# Antibody mutations against a Chloroflexota lipoyl-binding domain

The target is a lipoyl-binding domain-containing protein from Chloroflexota: MRVPVEMPRLGYDTEVGKIGNWTAKVGDTVTAGQPIGELETEKATVEFESPAAGTLVEIVHPAGAEVAVGTVIAFVEDGK

The starting antibody Fv, numbered sequentially along each chain: VH: EVKLEESGGGLVQPGGSMKLSCAASGFEFSFVRMDWVRQSPEKGLEWVAEIENKAFDYAIHYAESVKGRFTVSRDDSKSSVYLQMNSLRAEDTGIYYCSGPSMFYWGQGTLVTVSA VL: QVVLTQSPGIMSASPGEKVTITCSASSSVTDMYWFQQKPGTSPKLWIYSASKLASGVPARFRGSGSGTSYSLTISRMEAEDAATYYCQQYGSSSVTFGGGTKLEIK

Predicted complex (target, then binder):
């Protein structure tokens, strides 16, 4: 199944996130909880993780994109 | 297979309380955000609440129509999400779904009827 | 918060007809999602990121639009396409759905 990676809510009042970098690329094998990219914040860079073990098959929003919390930003195919 | 199974719905009087449960399997529950969405003939689909995973401090957000009356929670050790509903009103009547991530997976729903 | 207005609320189409369902947002959104729901079942993701078909969705479906104006199009209506379709967006402070479009087969 394709498991969506979503823009997370970093804090109670956070509404939008910015993708700073993708540290995995399409075709990579990933594990659940593996860092696959970084969010850009005013204070620090925050990693976000794969929600599943499998293959990163699509990046929906590239680095530099700023999207609402909950937006699908990538897919991991878990083969189930 | 991904499975989400809601339970705990039923008939309740206005002003009453009810707790819904959603058991998840077939994915890494502890790494995903979960949502509650309800559906009624009058209002259609209506988002209710969200709860983030541990990496994001279990951040919670509610629809304005339920804020102060509903409480979402999760137990990652049981792969479960819950919705405590208090001060129920007739307009809270509907089918309640748990869903996620990004509403890609949905349970079958559990019916909540708020009626005198 | 963003209000999504779908049109029409209900419509009928004969097999083979082109169907277009619209979703208008009260302010600009970056992504639009569409769900299909048949009676007695839960919603299914149908279209994501405005124009991308979810897995298993027939190629006769197309999503399009940007900003405040979005549509779902079926190039040739099939009996199995009779369902209610909902648009949905992630807003800065909330998630909202359109009111739905009930599509019936003639």
């Amino acid at each position: 199944m394709r498991v969506p990676v979503e823009m997370p809510r970093l804090g109670y009042d956070t509404e939008v996130g910015k993708i700073g970098n993708w540290t995995a690329k399409v075709g990579d094998t990933v594990t659940a909880g593996q860092p696959i990219g970084e969010l850009e914040t005013e204070k620090a860079t925050v990693e976000f993780e794969s929600p599943a073990a499998g293959t990163l098959v699509e990046i929906v929003h590239p680095a530099g994109a700023e999207v609402a919390v909950g937006t699908v930003i990538a897919f991991v195919e878990d083969g189930k | 297979e991904v499975k989400l199974e809601e339970s705990g719905g039923g008939l309740v009087q206005p002003g009453g309380s009810m707790k819904l449960s959603c058991a998840a399997s077939g994915f890494e529950f502890s790494f995903v955000r979960m949502d509650w969405v309800r559906q009624s003939p009058e209002k259609g689909l209506e988002w209710v609440a969200e709860i983030e995973n541990k990496a994001f401090d279990y951040a919670i957000h509610y629809a304005e129509s339920v804020k102060g009356r509903f409480t979402v929670s999760r137990d990652d050790s049981k792969s479960s999400v819950y919705l405590q509903m208090n001060s129920l009103r007739a307009e809270d009547t509907g089918i309640y779904y748990c869903s996620g991530p990004s509403m890609f997976y949905w349970g079958q729903g559990t019916l909540v009827t708020v009626s005198a | 918060q963003v209000v999504l207005t779908q049109s029409p609320g209900i419509m009928s189409a004969s097999p083979g007809e082109k169907v277009t369902i619209t979703c208008s947002a009260s302010s600009s959104v970056t992504d639009m999602y569409w769900f299909q729901q048949k009676p007695g079942t839960s919603p299914k993701l149908w279209i994501y990121s405005a124009s991308k078909l979810a897995s298993g969705v027939p190629a006769r479906f197309r999503g399009s639009g940007s900003g405040t104006s979005y549509s779902l199009t079926i190039s040739r209506m099939e009996a199995e396409d009779a369902a209610t379709y909902y648009c949905q967006q992630y807003g800065s402070s909330s998630v909202t759905f359109g009111g739905g479009t009930k599509l019936e087969i003639k």

Every structure and binding outcome described here is a computational prediction, not a measurement.

1. What happens with heavy-chain F56W/S102N and light-chain Y90I? Predicted affinity falls. In the starting design, our first baseline, heavy-chain F56 rests on target P8 and L10, and light-chain Y90 on target G70 and T71. Heavy-chain S102 hydrogen-bonds to target E6 and the backbone of G70. The candidate has no reliable pose, so we cannot tell which change disturbs these contacts.

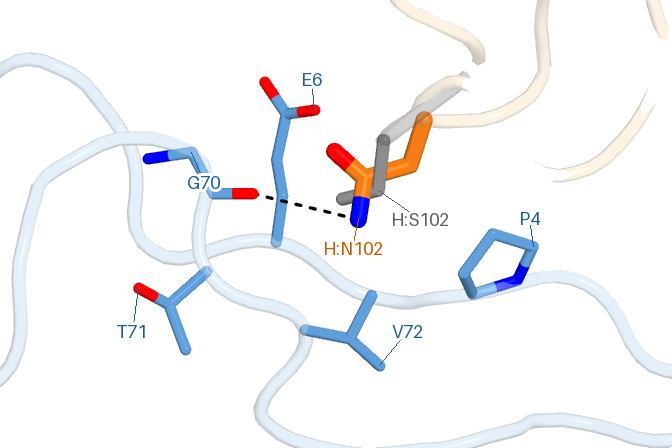
Heavy-chain S102N near target P4, E6 and G70, with the old side chain gray, the new one orange and target residues blue. The close-ups each come from a single predicted structure, whose polar contacts are dashed; only those that persist from model to model count as bonds in the text.

2. How does light-chain G91E fare alone? It comes out behind in the prediction. This CDR-L3 glycine only grazes target A68, and with glutamate the model finds no dependable pose. There may be no room for a charged side chain, or the loop may need glycine's flexibility.

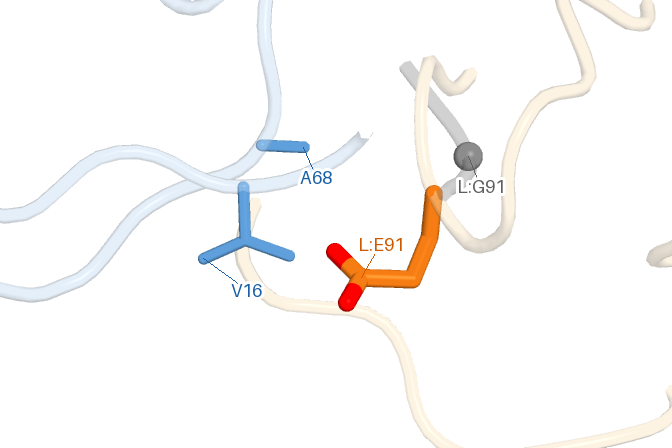
Light-chain G91E beside target V16 and A68.

3. What about heavy-chain R33Y/E50Q/S102M? Computed binding goes down sharply. The baseline has two salt bridges here, heavy-chain R33 to target E6 and heavy-chain E50 to target R9. The candidate removes both antibody charges and the serine hydroxyl. Its pose is uncertain, but losing so many polar partners is a plausible cause.

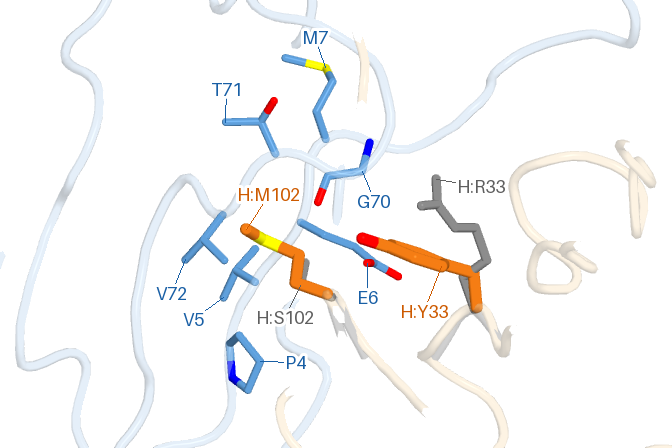
Heavy-chain S102M and R33Y laid onto the baseline pose, near target P4, E6 and G70.

4. Does heavy-chain F31Y make a difference? It is predicted to be tolerated, with no clear gain, so the baseline stays. Either ring in CDR-H1 lies against target A32, G33 and P51, although heavy-chain E52 loses its packing against target R9. The hydroxyl finds no hydrogen-bond partner on the target, suggesting that the ring does the work.

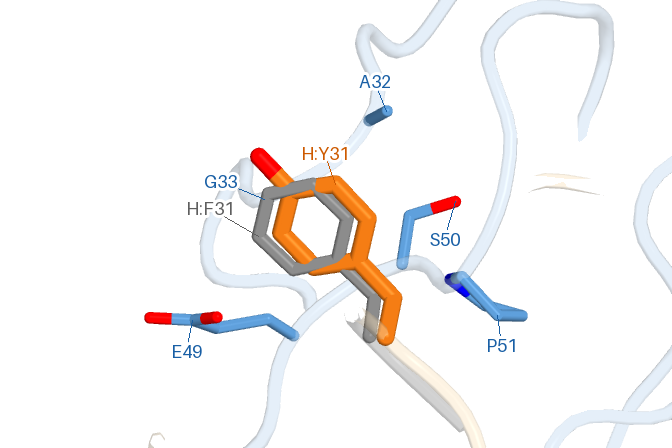
Heavy-chain F31Y with target A32, G33 and P51.

5. Where do heavy-chain E28D/F104V and light-chain A50T take us? Predicted affinity rises, and this becomes the baseline. In CDR-H3, F104 covered target P4, V72 and F75, whereas valine keeps only P4. The shorter heavy-chain D28 merely brushes target A32 and its surroundings, and light-chain position 50 has no lasting contact either way. Meanwhile, light-chain Y33 gains target T71 as light-chain D31 loses it, and light-chain K52 reaches target V60. A smaller residue at 104 may let the chains settle differently, but the three mutations share the credit.

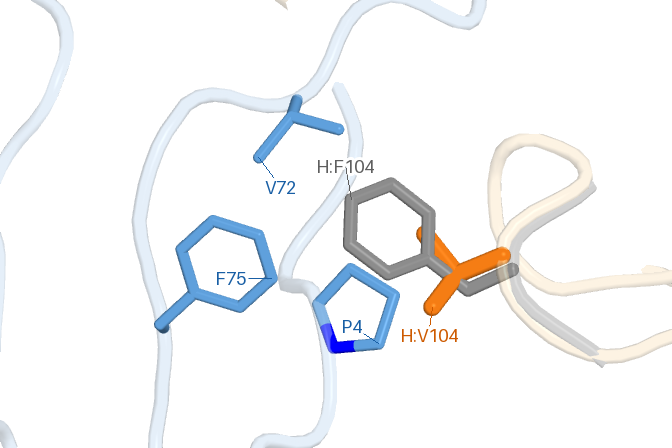
Heavy-chain F104V facing target P4, V72 and F75.

6. What follows from heavy-chain V32L/E52Q and light-chain M32I/V95I? They are predicted to boost binding, and all four are carried forward. Heavy-chain E52 in CDR-H2 sat near the like charge of target E6, while neutral glutamine lightly touches target P8 and R9. Relief of repulsion is a reasonable inference, though no candidate tests it alone. Heavy-chain position 32 still only skims target P51, and neither light-chain site makes steady contact. Elsewhere, heavy-chain P101 gains contact with target E6, and light-chain D31 loses its hydrogen bond to target H61.

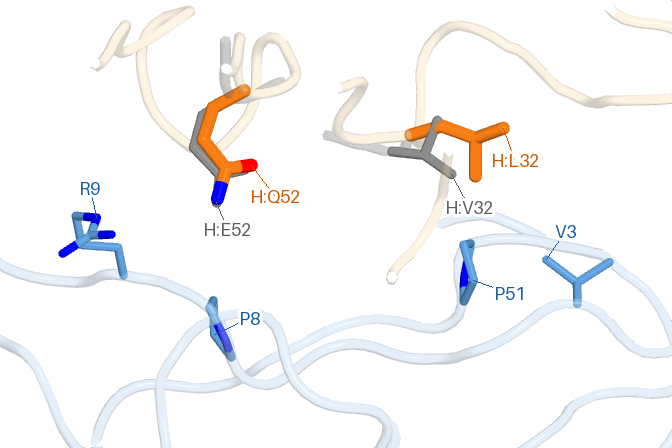
Heavy-chain E52Q and V32L with target P8, R9 and P51.

7. What do we expect of heavy-chain G26N/D28S/F31W/P101S? The set is predicted to be severely damaging, and no convincing pose emerges. Heavy-chain G26 and D28 were peripheral, but F31 covered the target patch around P51, and P101 pressed against target P4 and E6. Tryptophan may be too bulky, or serine may loosen CDR-H3, and this candidate cannot separate those explanations.

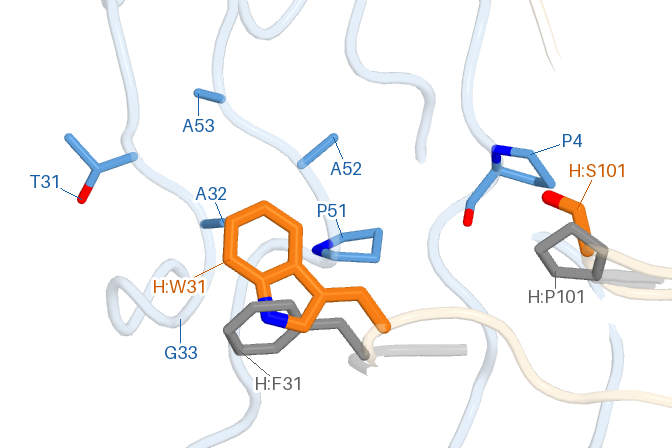
Heavy-chain F31W and P101S laid onto the baseline pose, near target P4, A32, G33 and P51.

8. Suppose we combine the heavy-chain reversions L32V/V104F with light-chain T30S? The candidate comes out far behind in the prediction. Heavy-chain F104 recovers target V72 and F75, and light-chain S30 packs against target V67 and hydrogen-bonds to the backbone of A68. Yet heavy-chain S102 and Y105 lose their hydrogen bonds to the backbone of target G70 and R2, respectively, and heavy-chain P101 leaves target E6. The extra packing may come at the expense of CDR-H3's placement.

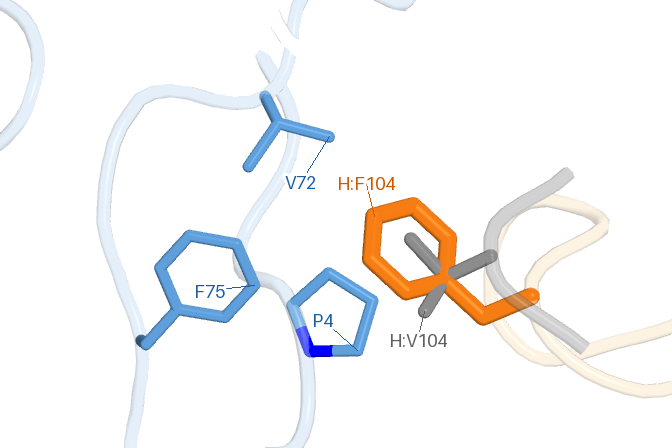
Heavy-chain V104F against target P4, V72 and F75.

9. How does the model respond to heavy-chain F31M/F56Q/P101K/S102K? Predicted affinity falls steeply, with no trustworthy pose. The rings that met target P51 and P8 are gone, and two lysines replace the compact CDR-H3 residues beside target E6. Lysine complements glutamate in charge, but these long side chains may simply not fit.

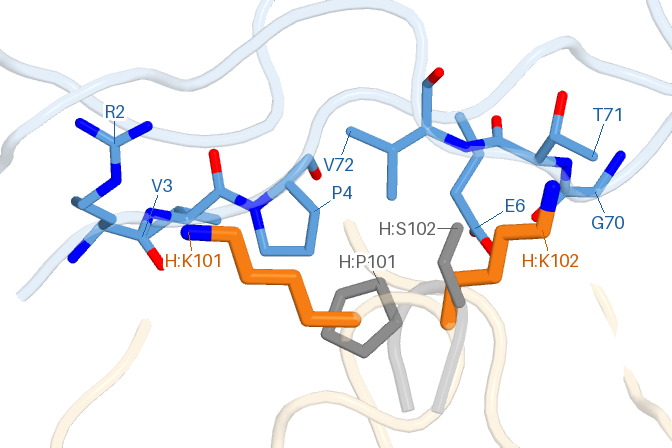
Heavy-chain S102K and P101K laid onto the baseline pose, near target P4, E6 and G70.

10. What does light-chain K52A do? Computed binding is essentially unchanged, and the baseline keeps its lysine. This CDR-L2 residue formed a salt bridge with target E58 in the starting design, but by now it only leans on target V60. Alanine gives up that contact, which therefore seems dispensable.

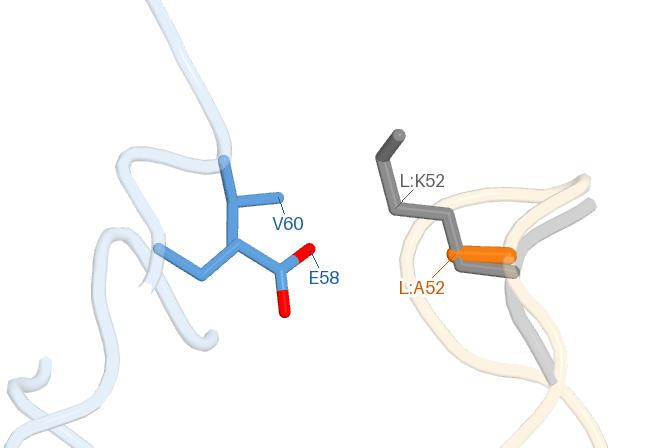
Light-chain K52A near target E58 and V60.

11. And heavy-chain P101I by itself? It is predicted to diminish binding greatly. Proline sits against target P4 and E6, and with isoleucine the model cannot place the antibody reliably. Both residues are nonpolar, so proline's compact shape or its restraint of the backbone probably matters. This may also help explain candidates 7 and 9.

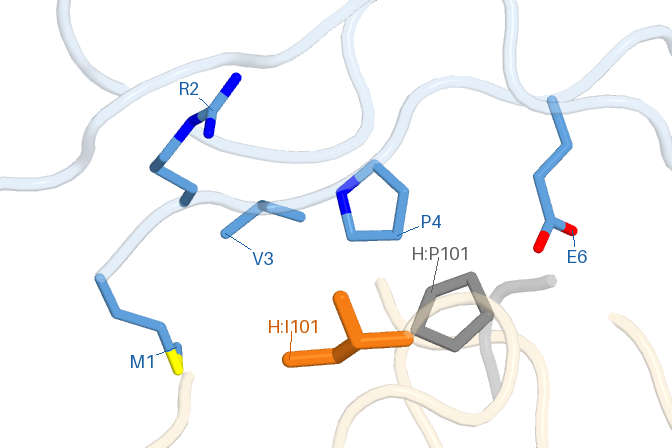
Heavy-chain P101I beside target P4 and E6.

12. What comes of heavy-chain R33T/S102T/V104I with light-chain Y48L? Computed binding goes down a long way, and the pose is unresolved. Threonine cannot reproduce the salt bridge from heavy-chain R33 to target E6. Leucine cannot replace the hydrogen bond from light-chain Y48, a framework residue, to target E58. The two CDR-H3 mutations add bulk near target E6 and P4, so any of the four could contribute.

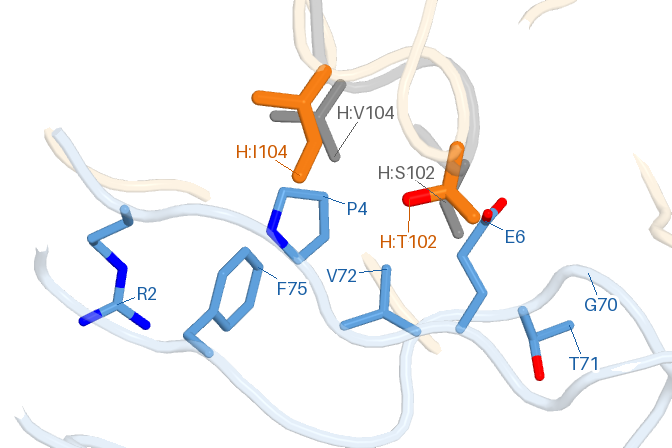
Heavy-chain S102T and V104I laid onto the baseline pose, near target P4, E6 and G70.

13. How do heavy-chain L32V/M103Q/V104F and light-chain T30S compare with the baseline? Predicted affinity falls substantially. This is candidate 8 plus a mutation at heavy-chain 103, which has no steady target contact before or after. Again heavy-chain F104 reaches target V72 and F75, while heavy-chain P101 loses target E6 and heavy-chain S102 loses its bond to target G70. The repetition supports the idea of a displaced loop, without singling out phenylalanine.

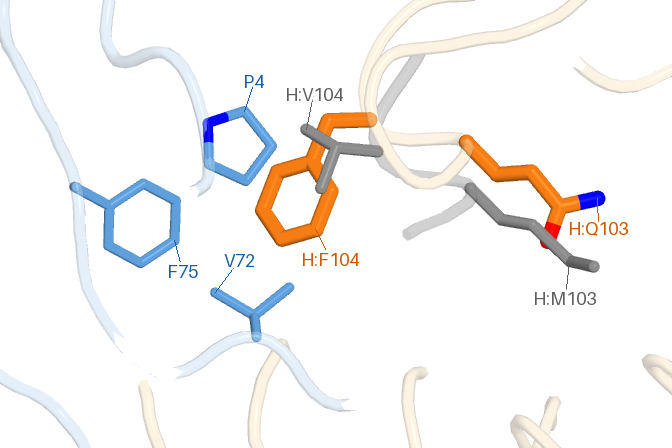
Heavy-chain V104F and M103Q with target P4, V72 and F75.

14. What is the effect of heavy-chain S30G? It is predicted to be advantageous and joins the baseline. Neither residue makes steady contact with the target, so contacts do not explain the gain. Glycine may allow CDR-H1 a more comfortable backbone shape beside heavy-chain F31.

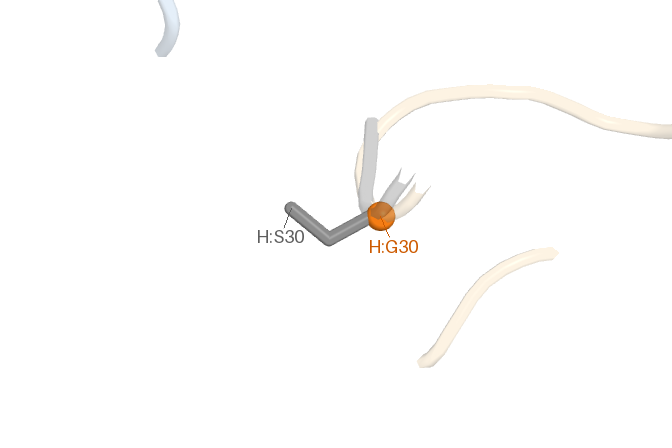
Heavy-chain S30G, with no target residue close enough to be drawn.

15. What happens with heavy-chain D28G/S102G/V104A and light-chain Y48I? The candidate comes out well behind in the prediction, by a large margin and without a credible pose. Heavy-chain D28 was marginal, but the other mutations remove the serine hydroxyl beside target E6, trim the valine on target P4, and take away the tyrosine that meets target E58, V60 and F75. Together they probably strip away too much of the interface.

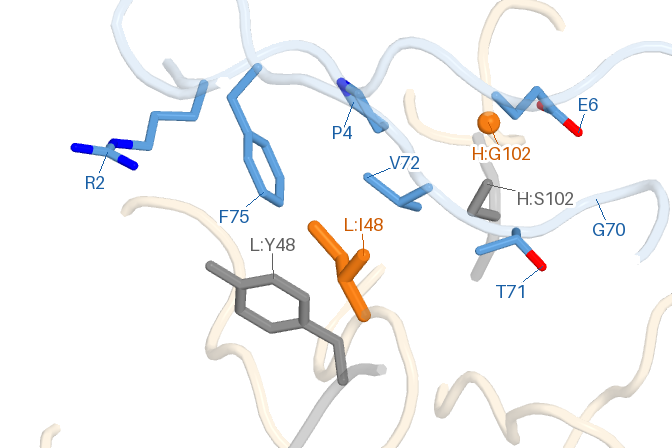
Heavy-chain S102G and light-chain Y48I laid onto the baseline pose, with target E6, G70 and F75.

The best design is candidate 14, carrying heavy-chain E28D/S30G/V32L/E52Q/F104V and light-chain M32I/A50T/V95I. Its interface is modelled confidently, and it is predicted to bind far better than the starting design.

Its sequence is: VH: EVKLEESGGGLVQPGGSMKLSCAASGFDFGFLRMDWVRQSPEKGLEWVAEIQNKAFDYAIHYAESVKGRFTVSRDDSKSSVYLQMNSLRAEDTGIYYCSGPSMVYWGQGTLVTVSA VL: QVVLTQSPGIMSASPGEKVTITCSASSSVTDIYWFQQKPGTSPKLWIYSTSKLASGVPARFRGSGSGTSYSLTISRMEAEDAATYYCQQYGSSSITFGGGTKLEIK

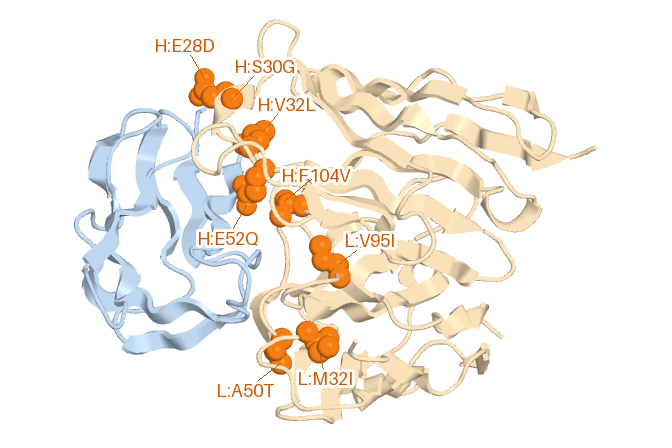
The final complex, with the target pale blue, the antibody pale orange and side chains that differ from the start as orange spheres.

So what does this target want? The predictions favor a compact CDR-H3 against target P4, E6 and G70, with heavy-chain proline at 101, serine at 102 and valine at 104. They favor complementary charges, heavy-chain R33 for target E6 and heavy-chain E50 for target R9, with a neutral residue at heavy-chain 52.

Aromatic side chains carry much of the rest. Heavy-chain F31, or a tyrosine there, covers target P51, heavy-chain F56 meets P8, and heavy-chain Y105 holds M1 and R2. Light-chain Y33 and Y90 cover target G70 to V72, while light-chain Y48 bonds to E58. Glycine is favored at heavy-chain 30, and light-chain K52 appears optional.

The predictions argue most directly against isoleucine at heavy-chain 101 and glutamate at light-chain 91. They also discourage replacing heavy-chain R33 or S102 or light-chain Y48, and enlarging heavy-chain 104, though those lessons come only from combined mutations.